# Mutating a minibinder against a fungal phosphodiesterase

The target is 2',3'-cyclic-nucleotide 3'-phosphodiesterase from *Phaeosphaeria nodorum*.

Target sequence: MPGSSLWLLPPKSHRLNSILPTLIDQTSSHFGSAHRFLPHVTITSEISPSTHSPNPQAWLDSLEISSGDKIEVMFEKLASEDVFFRKLYIKCHKTEGLKKLAVLCRREVEGFGEEREAAKWATESYNPHLSLLYHDCPSIDASGLAEIEKLAQSTGVNLNGQSDLGGWSGGRLVLVPTDKSIDQWSPIAEREL

Starting minibinder: MKKIRKELEEILKDIDKILKELMIIIGEAASMNGATKETQKLIEILNELYKIKRKIKEILKKI

The predicted pose of the binder on its target:
């Protein structure tokens, strides 16, 4: 069932925190979408609100996450699908640290409490990405992707994962109630990794 | 012809209302691959409604 999400954000001091909102705004304006949202890589979703009630911060802090210095977000390429919430996004490599974090967090979702089930999901179904556009248009063609590659280059983002602006290490794990309108998607708890 | 255009525009308004409610229910869960079976069914409904909306808009451009 839909519910809350766990998002991985860049570390607080990372330049991507100011650059990625600009890229989302420019991409969304280019394709005519009014939707704006905090840049993130979804780790998992469908966490029941009752799981983190009444103290979301205490719940988030209780998760037994190992050392966060091995969690890596690494951009791979732009991609597009004919799916509203995956219309245009930066595909990310499924690095070992990111996969392990996804397994641990997925166990908080009803039906995935056993490590075998969460690990199977992380291997077979989970595809980490950072969305740039939510839209009801068809899939973005090669010309549209090329335009956004130019926009990303002009902001300094390295879509091929190279250098400091091709992703990040560690970051902030945030809890967001996402079973509401996009303009109301706001973190209610945060934890440094 | 004007009557048909008005009816199609009213259908678009109804579809937009349903889409708004469905987006609230599904939220960001729809961005994930491998959502639960129940969530996946809602995502498929959402996508089919968007496809219908696009078809109606294309018809309106022609009439």
């Amino acid at each position: 069932m839909p519910g809350s999400s766990l998002w991985l954000l860049p570390p607080k001091s990372h330049r991507l925190n100011s650059i990625l909102p600009t890229l989302i705004d420019q991409t969304s304006s280019h394709f005519g979408s009014a939707h704006r949202f905090l840049p993130h890589v979804t780790i998992t979703s469908e966490i029941s609100p009752s799981t983190h009630s009444p103290n979301p911060q205490a719940w988030l802090d209780s998760l037994e996450i190992s050392s966060g210095d091995k969690i890596e977000v690494m951009f791979e390429k732009l991609a597009s699908e004919d799916v509203f919430f995956r219309k245009l996004y930066i595909k990310c490599h499924k690095t070992e640290g990111l996969k392990k974090l996804a397994v641990l967090c997925r166990r908080e979702v009803e039906g995935f409490g056993e490590e075998r089930e969460a690990a199977k999901w992380a291997t077979e179904s989970y595809n980490p990405h950072l969305s740039l556009l939510y839209h009801d248009c068809p899939s973005i063609d090669a010309s549209g992707l090329a335009e956004i590659e130019k926009l990303a280059q002009s902001t300094g983002v390295n879509l091929n994962g190279q250098s400091d602006l091709g992703g990040w290490s560690g970051g902030r794990l945030v809890l967001v109630p996402t079973d509401k309108s996009i303009d109301q998607w706001s973190p209610i708890a945060e934890r440094e990794l | 012809m004007k009557k048909i255009r008005k009816e199609l525009e009213e259908i678009l308004k109804d579809i937009d209302k349903i889409l708004k409610e469905l987006m609230i229910i599904i939220g960001e869960a729809a961005s994930m691959n491998g959502a639960t079976k129940e969530t996946q069914k809602l995502i498929e409904i959402l996508n089919e409604l968007y496809k219908i909306k696009r078809k109606i808009k294309e018809i309106l451009k022609k009439i």

All structures and binding effects described here are computed rather than measured.

## The binder's helices

I26Y, applied to the binder's first helix, yields a looser predicted binder. I26 only grazes target P2 and T178, while the tyrosine rests against P2. Nearby, binder E28 loses its hydrogen bonds to target S5 and the T178 backbone, suggesting that the larger ring disturbs the adjoining loop. The starting design remains the template, the best design so far and the basis for the next variant.

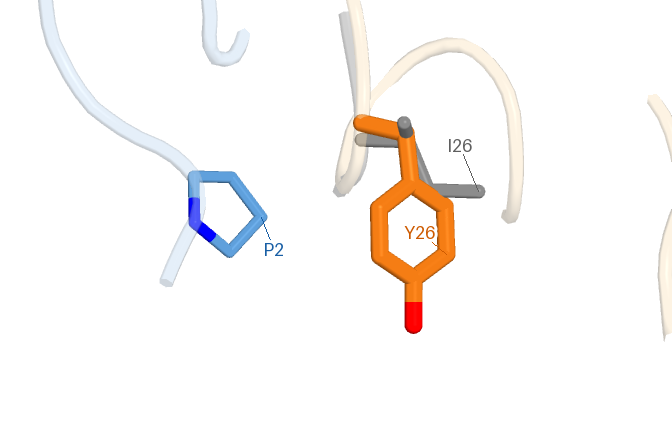
Close-up of I26Y beside target P2, with the old side chain gray, the new one orange and target residues blue. These views use one predicted model apiece and draw its polar contacts as dashes; only those that persist from model to model count as bonds in the text.

The R54E variant's predicted engagement with the target fades sharply. From the second helix, R54 forms a salt bridge with target D82 and hydrogen bonds to the backbone of D136 and C137. With glutamate, the binder cannot be placed reliably. Charge reversal plausibly turns attraction to D82 into repulsion and removes the hydrogen-bond donors. The template keeps R54.

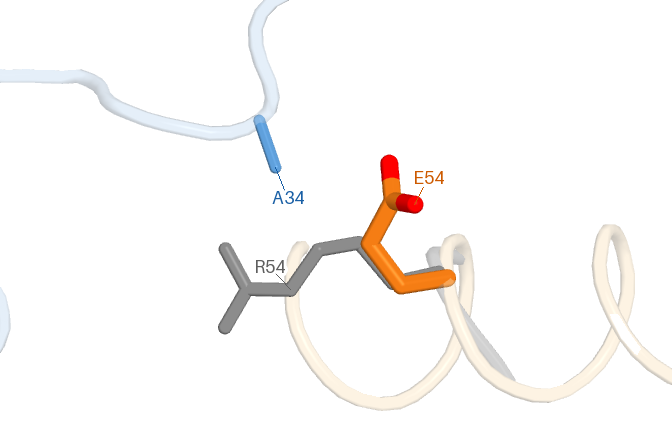
R54E, with the old binder laid onto the new pose and target A34 drawn.

## The pocket around target W7

Introduced into the template's loop, E28D produces no net change in predicted binding. E28 hydrogen-bonds to target S5, W7, H40 and T42 and lies against T178 and W185. The shorter aspartate gives up the bonds to H40 and the T178 backbone but retains the others, which apparently suffices. The mutation is not adopted.

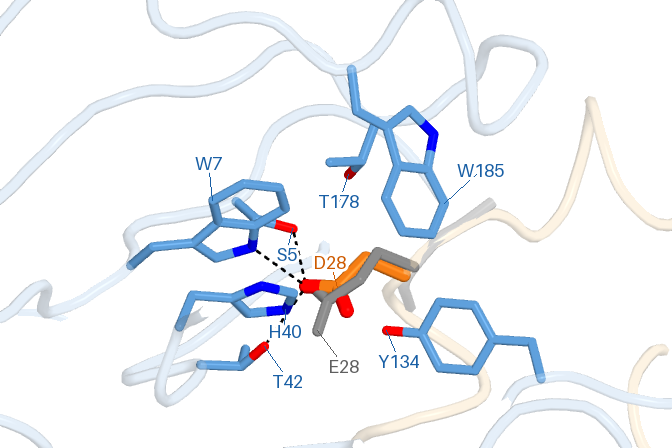
E28D among target S5, W7, H40, T42, T178 and W185.

E28F, at the same position, yields a looser modelled binder and is dropped. Phenylalanine occupies the pocket and touches the same target residues, but makes none of glutamate's hydrogen bonds. Filling a site seems a poor substitute for satisfying its polar groups.

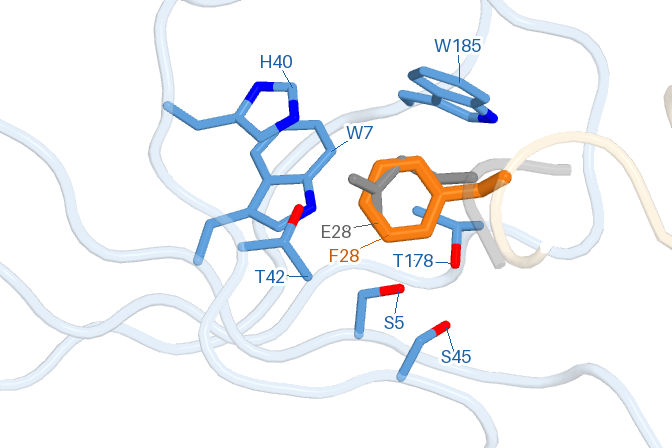
E28F surrounded by target S5, W7, H40, T42, S45, T178 and W185.

## Around target F84, F85 and R86

The Y50R variant's computed engagement falls steeply. Y50, in the second helix, lies against target F84 and D136, whereas the arginine variant has no trustworthy bound arrangement. Although D136 offers an opposite charge, the site may need a more hydrophobic side chain. The template is unchanged.

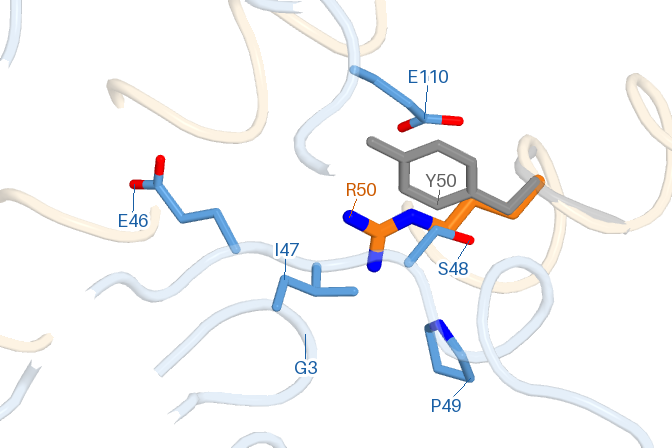
Y50R, with the old binder laid onto the new pose and target G3, E46, I47, S48, P49 and E110 drawn.

Placed in the template's loop, S31R produces a large loss in predicted binding and is discarded. Serine sits against target F85, and with arginine no dependable complex emerges. A long, positive side chain may be hard to accommodate so near target R86.

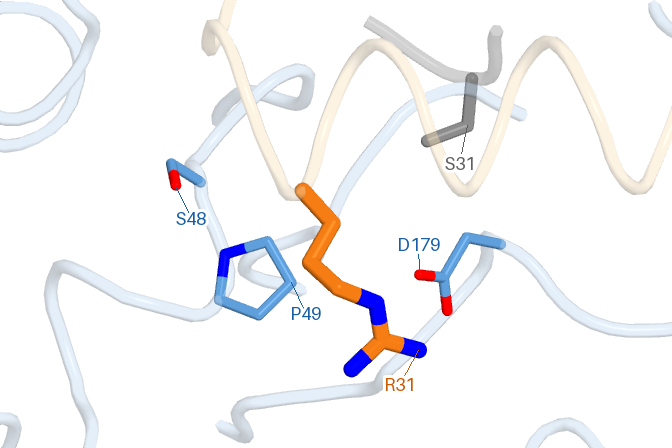
S31R, with the old binder laid onto the new pose and target S48, P49 and D179 drawn.

S31A yields a binder predicted to be equivalent to the template. Alanine preserves the contact with target F85 and adds a hydrogen bond from its backbone to R86. Taken with the arginine result, this suggests that small size matters more here than the hydroxyl. S31 stays.

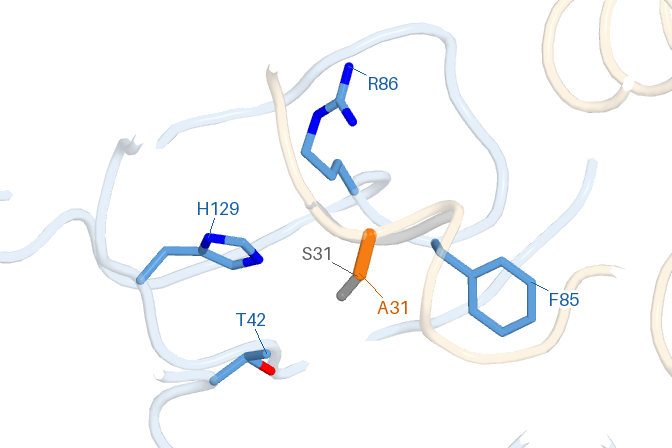
S31A near target T42, F85, R86 and H129.

The N33R variant's predicted engagement intensifies. In the loop, N33 hydrogen-bonds to target N127. Arginine instead forms a salt bridge with target E81, lies along R86 and S125, and bonds through its backbone to W121. Reaching E81 plausibly outweighs the cost of approaching the positive R86. This variant becomes the template.

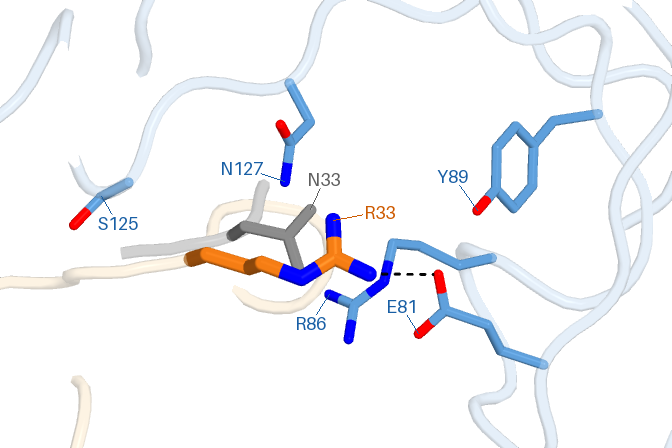
N33R with target E81, R86, Y89, S125 and N127.

Introduced together, M32Q in the loop and K53R in the second helix produce a loss in predicted binding. M32 nestles among target T42, S45, W121 and Y126, of which glutamine retains only Y126, and binder R33 loses its salt bridge to target E81. R53 pairs with target D136 just as lysine does. The contacts point toward M32Q, but neither mutation is tested alone, and neither is kept.

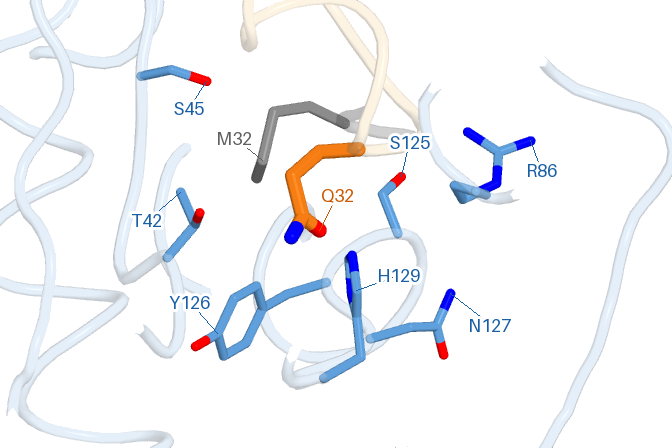
M32Q amid target T42, S45, R86, S125, Y126, N127 and H129.

A30G, applied to the loop, yields a tighter predicted binder and is carried forward. Alanine rests on target F85, while glycine only skims V83, F85 and R86. Binder L46 gains contact with F85, but M32 loses some of its packing, so the contacts do not readily explain the gain. Glycine's backbone freedom may let the loop settle with less strain.

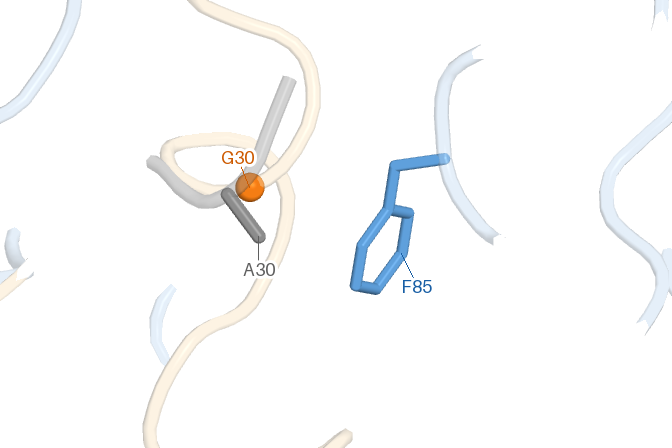
A30G beside target F85.

## The ends of the binder's loop

On this template, the E28D variant's predicted engagement intensifies slightly. Aspartate again keeps the hydrogen bonds to target S5, W7 and T42 and loses H40, but now its backbone also bonds to T178. Binder I26 gains contact with target F85, and the backbone of binder A29 bonds to target S45. The loop carrying G30 and R33 may suit the shorter acid, so a neutral mutation can be worth revisiting once its neighbours change. D28 joins the template.

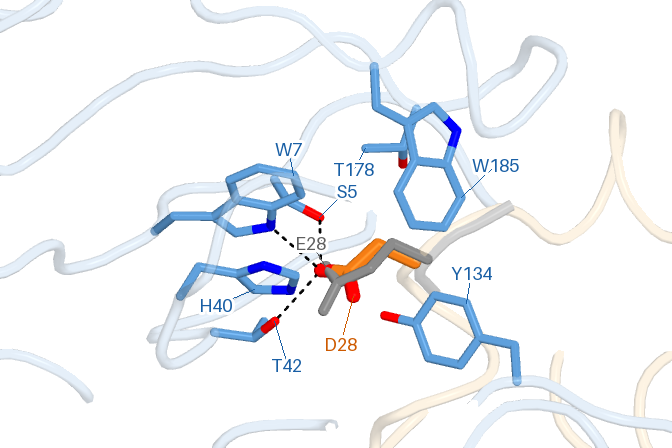
E28D with target S5, W7, H40, T42, Y134, T178 and W185.

Introduced at the loop's other end, T36R produces no net change in computed binding. Threonine hydrogen-bonds to target E46 through both side chain and backbone, and touches F112. Arginine replaces the side-chain bond with a salt bridge and keeps the rest, apparently an even trade. T36 stays.

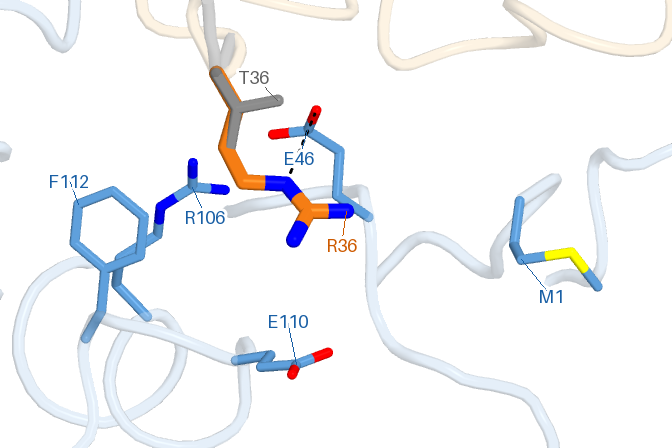
T36R near target M1, E46, R106, E110 and F112.

## The surface from target F84 to D136

L46I and Y50I, applied together to the second helix, yield a tighter predicted binder. L46 touches target F85, whereas I46 has no lasting target contact. I50 keeps tyrosine's contact with target D136 but loses F84, and binder S31 regains target F85. These changes, mostly losses, do not account for the improvement, and neither mutation can be credited alone. Both enter the template.

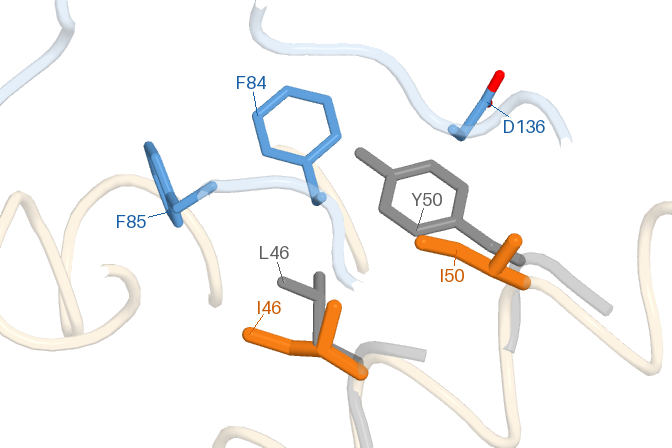
Y50I and L46I with target F84, F85 and D136.

The G27W variant's modelled engagement fades greatly. G27, at the start of the loop, makes only glancing contact with target F85, T178 and W185. Tryptophan spreads across target H35, F84, F85, Y134, I182 and W185, but binder I24 loses its backbone hydrogen bond to target K180, and binder D28 loses packing against target S5 and T42. The ring may wedge its neighbours out of position despite its own extensive contacts. G27 is retained.

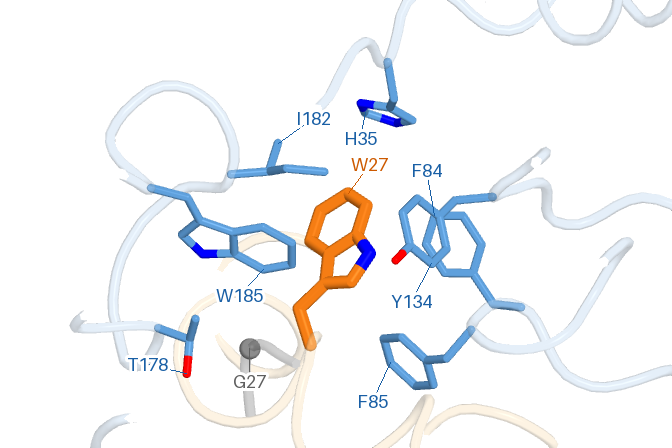
G27W among target H35, F84, F85, Y134, T178, I182 and W185.

Introduced into the template's second helix, I50K and R54F produce a large loss in predicted binding. They replace the isoleucine lying against target D136 and the arginine that pairs with target D82, and the variant has no reliable placement from which to read new contacts. The result echoes Y50R and R54E, though either mutation or both could be responsible. Neither is adopted.

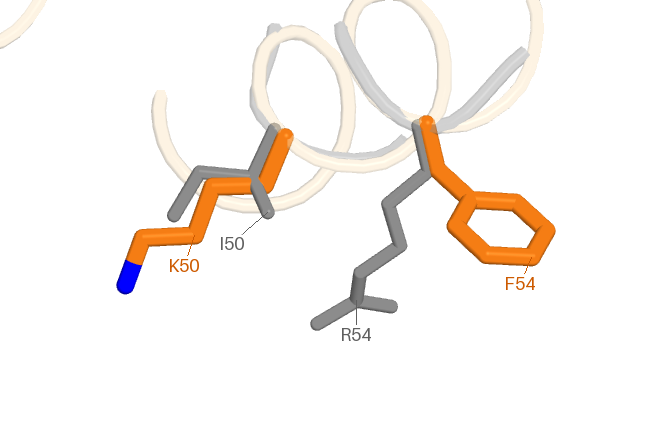
R54F and I50K, with the old binder laid onto the new pose and no target residue close enough to draw.

## The patch around target E46

T36Y yields a binder expected to match the template. Tyrosine keeps the backbone hydrogen bond to target E46 but gives up threonine's bonds to E46 and the M1 backbone. In exchange it touches target M1, V109 and F112 and bonds to the E110 backbone. Gains and losses appear to cancel, and T36 again stays.

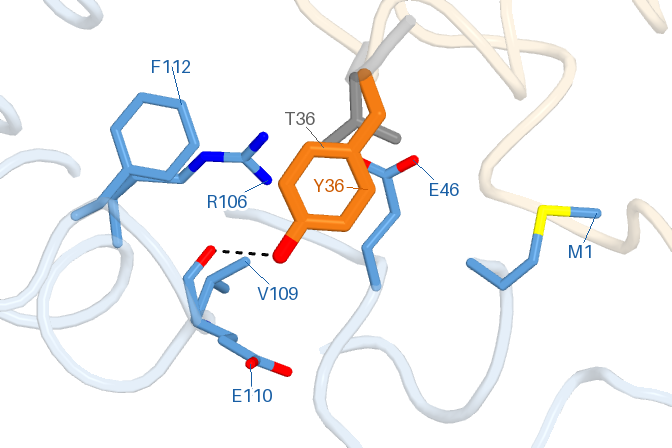
T36Y with target M1, E46, R106, V109, E110 and F112.

## The whole interface

The best design carries E28D, A30G, N33R, L46I and Y50I. It is predicted to bind far better than the starting design, with a confidently modelled interface.

Final sequence: MKKIRKELEEILKDIDKILKELMIIIGDAGSMRGATKETQKLIEIINELIKIKRKIKEILKKI

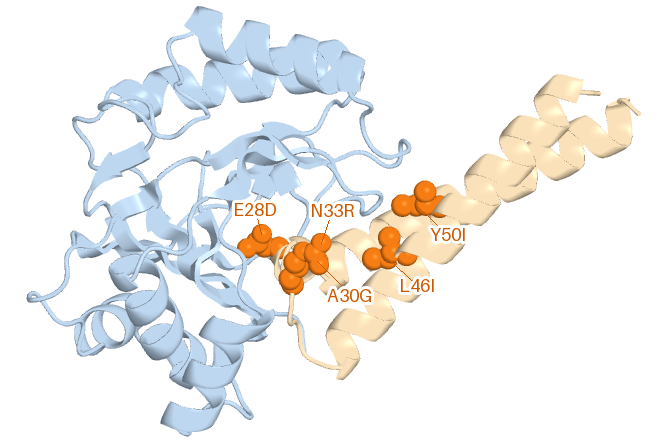
The final complex, with the target pale blue, the binder pale orange and the side chains that differ from the start as orange spheres.

The predictions favor a binder whose loop presents an acid at position 28 to target S5, W7 and T42, with aspartate slightly ahead in the final loop. They favor small residues nearby: glycine at 27 and 30, and serine or alanine at 31. Arginine at 33 reaches target E81, and methionine at 32 seems worth keeping for its packing. Position 36, facing target E46, accepts threonine, arginine or tyrosine about equally.

On the binder's helices, the favored arrangement has M23 against target F84 and F85, I24 against target K180, K53 paired with target D136 and R54 with target D82. Isoleucines at binder positions 46 and 50 are supported as a pair. The predictions argue against aromatic bulk at binder positions 26 to 28, arginine at 31, positive charge at 50 and giving up the arginine at 54.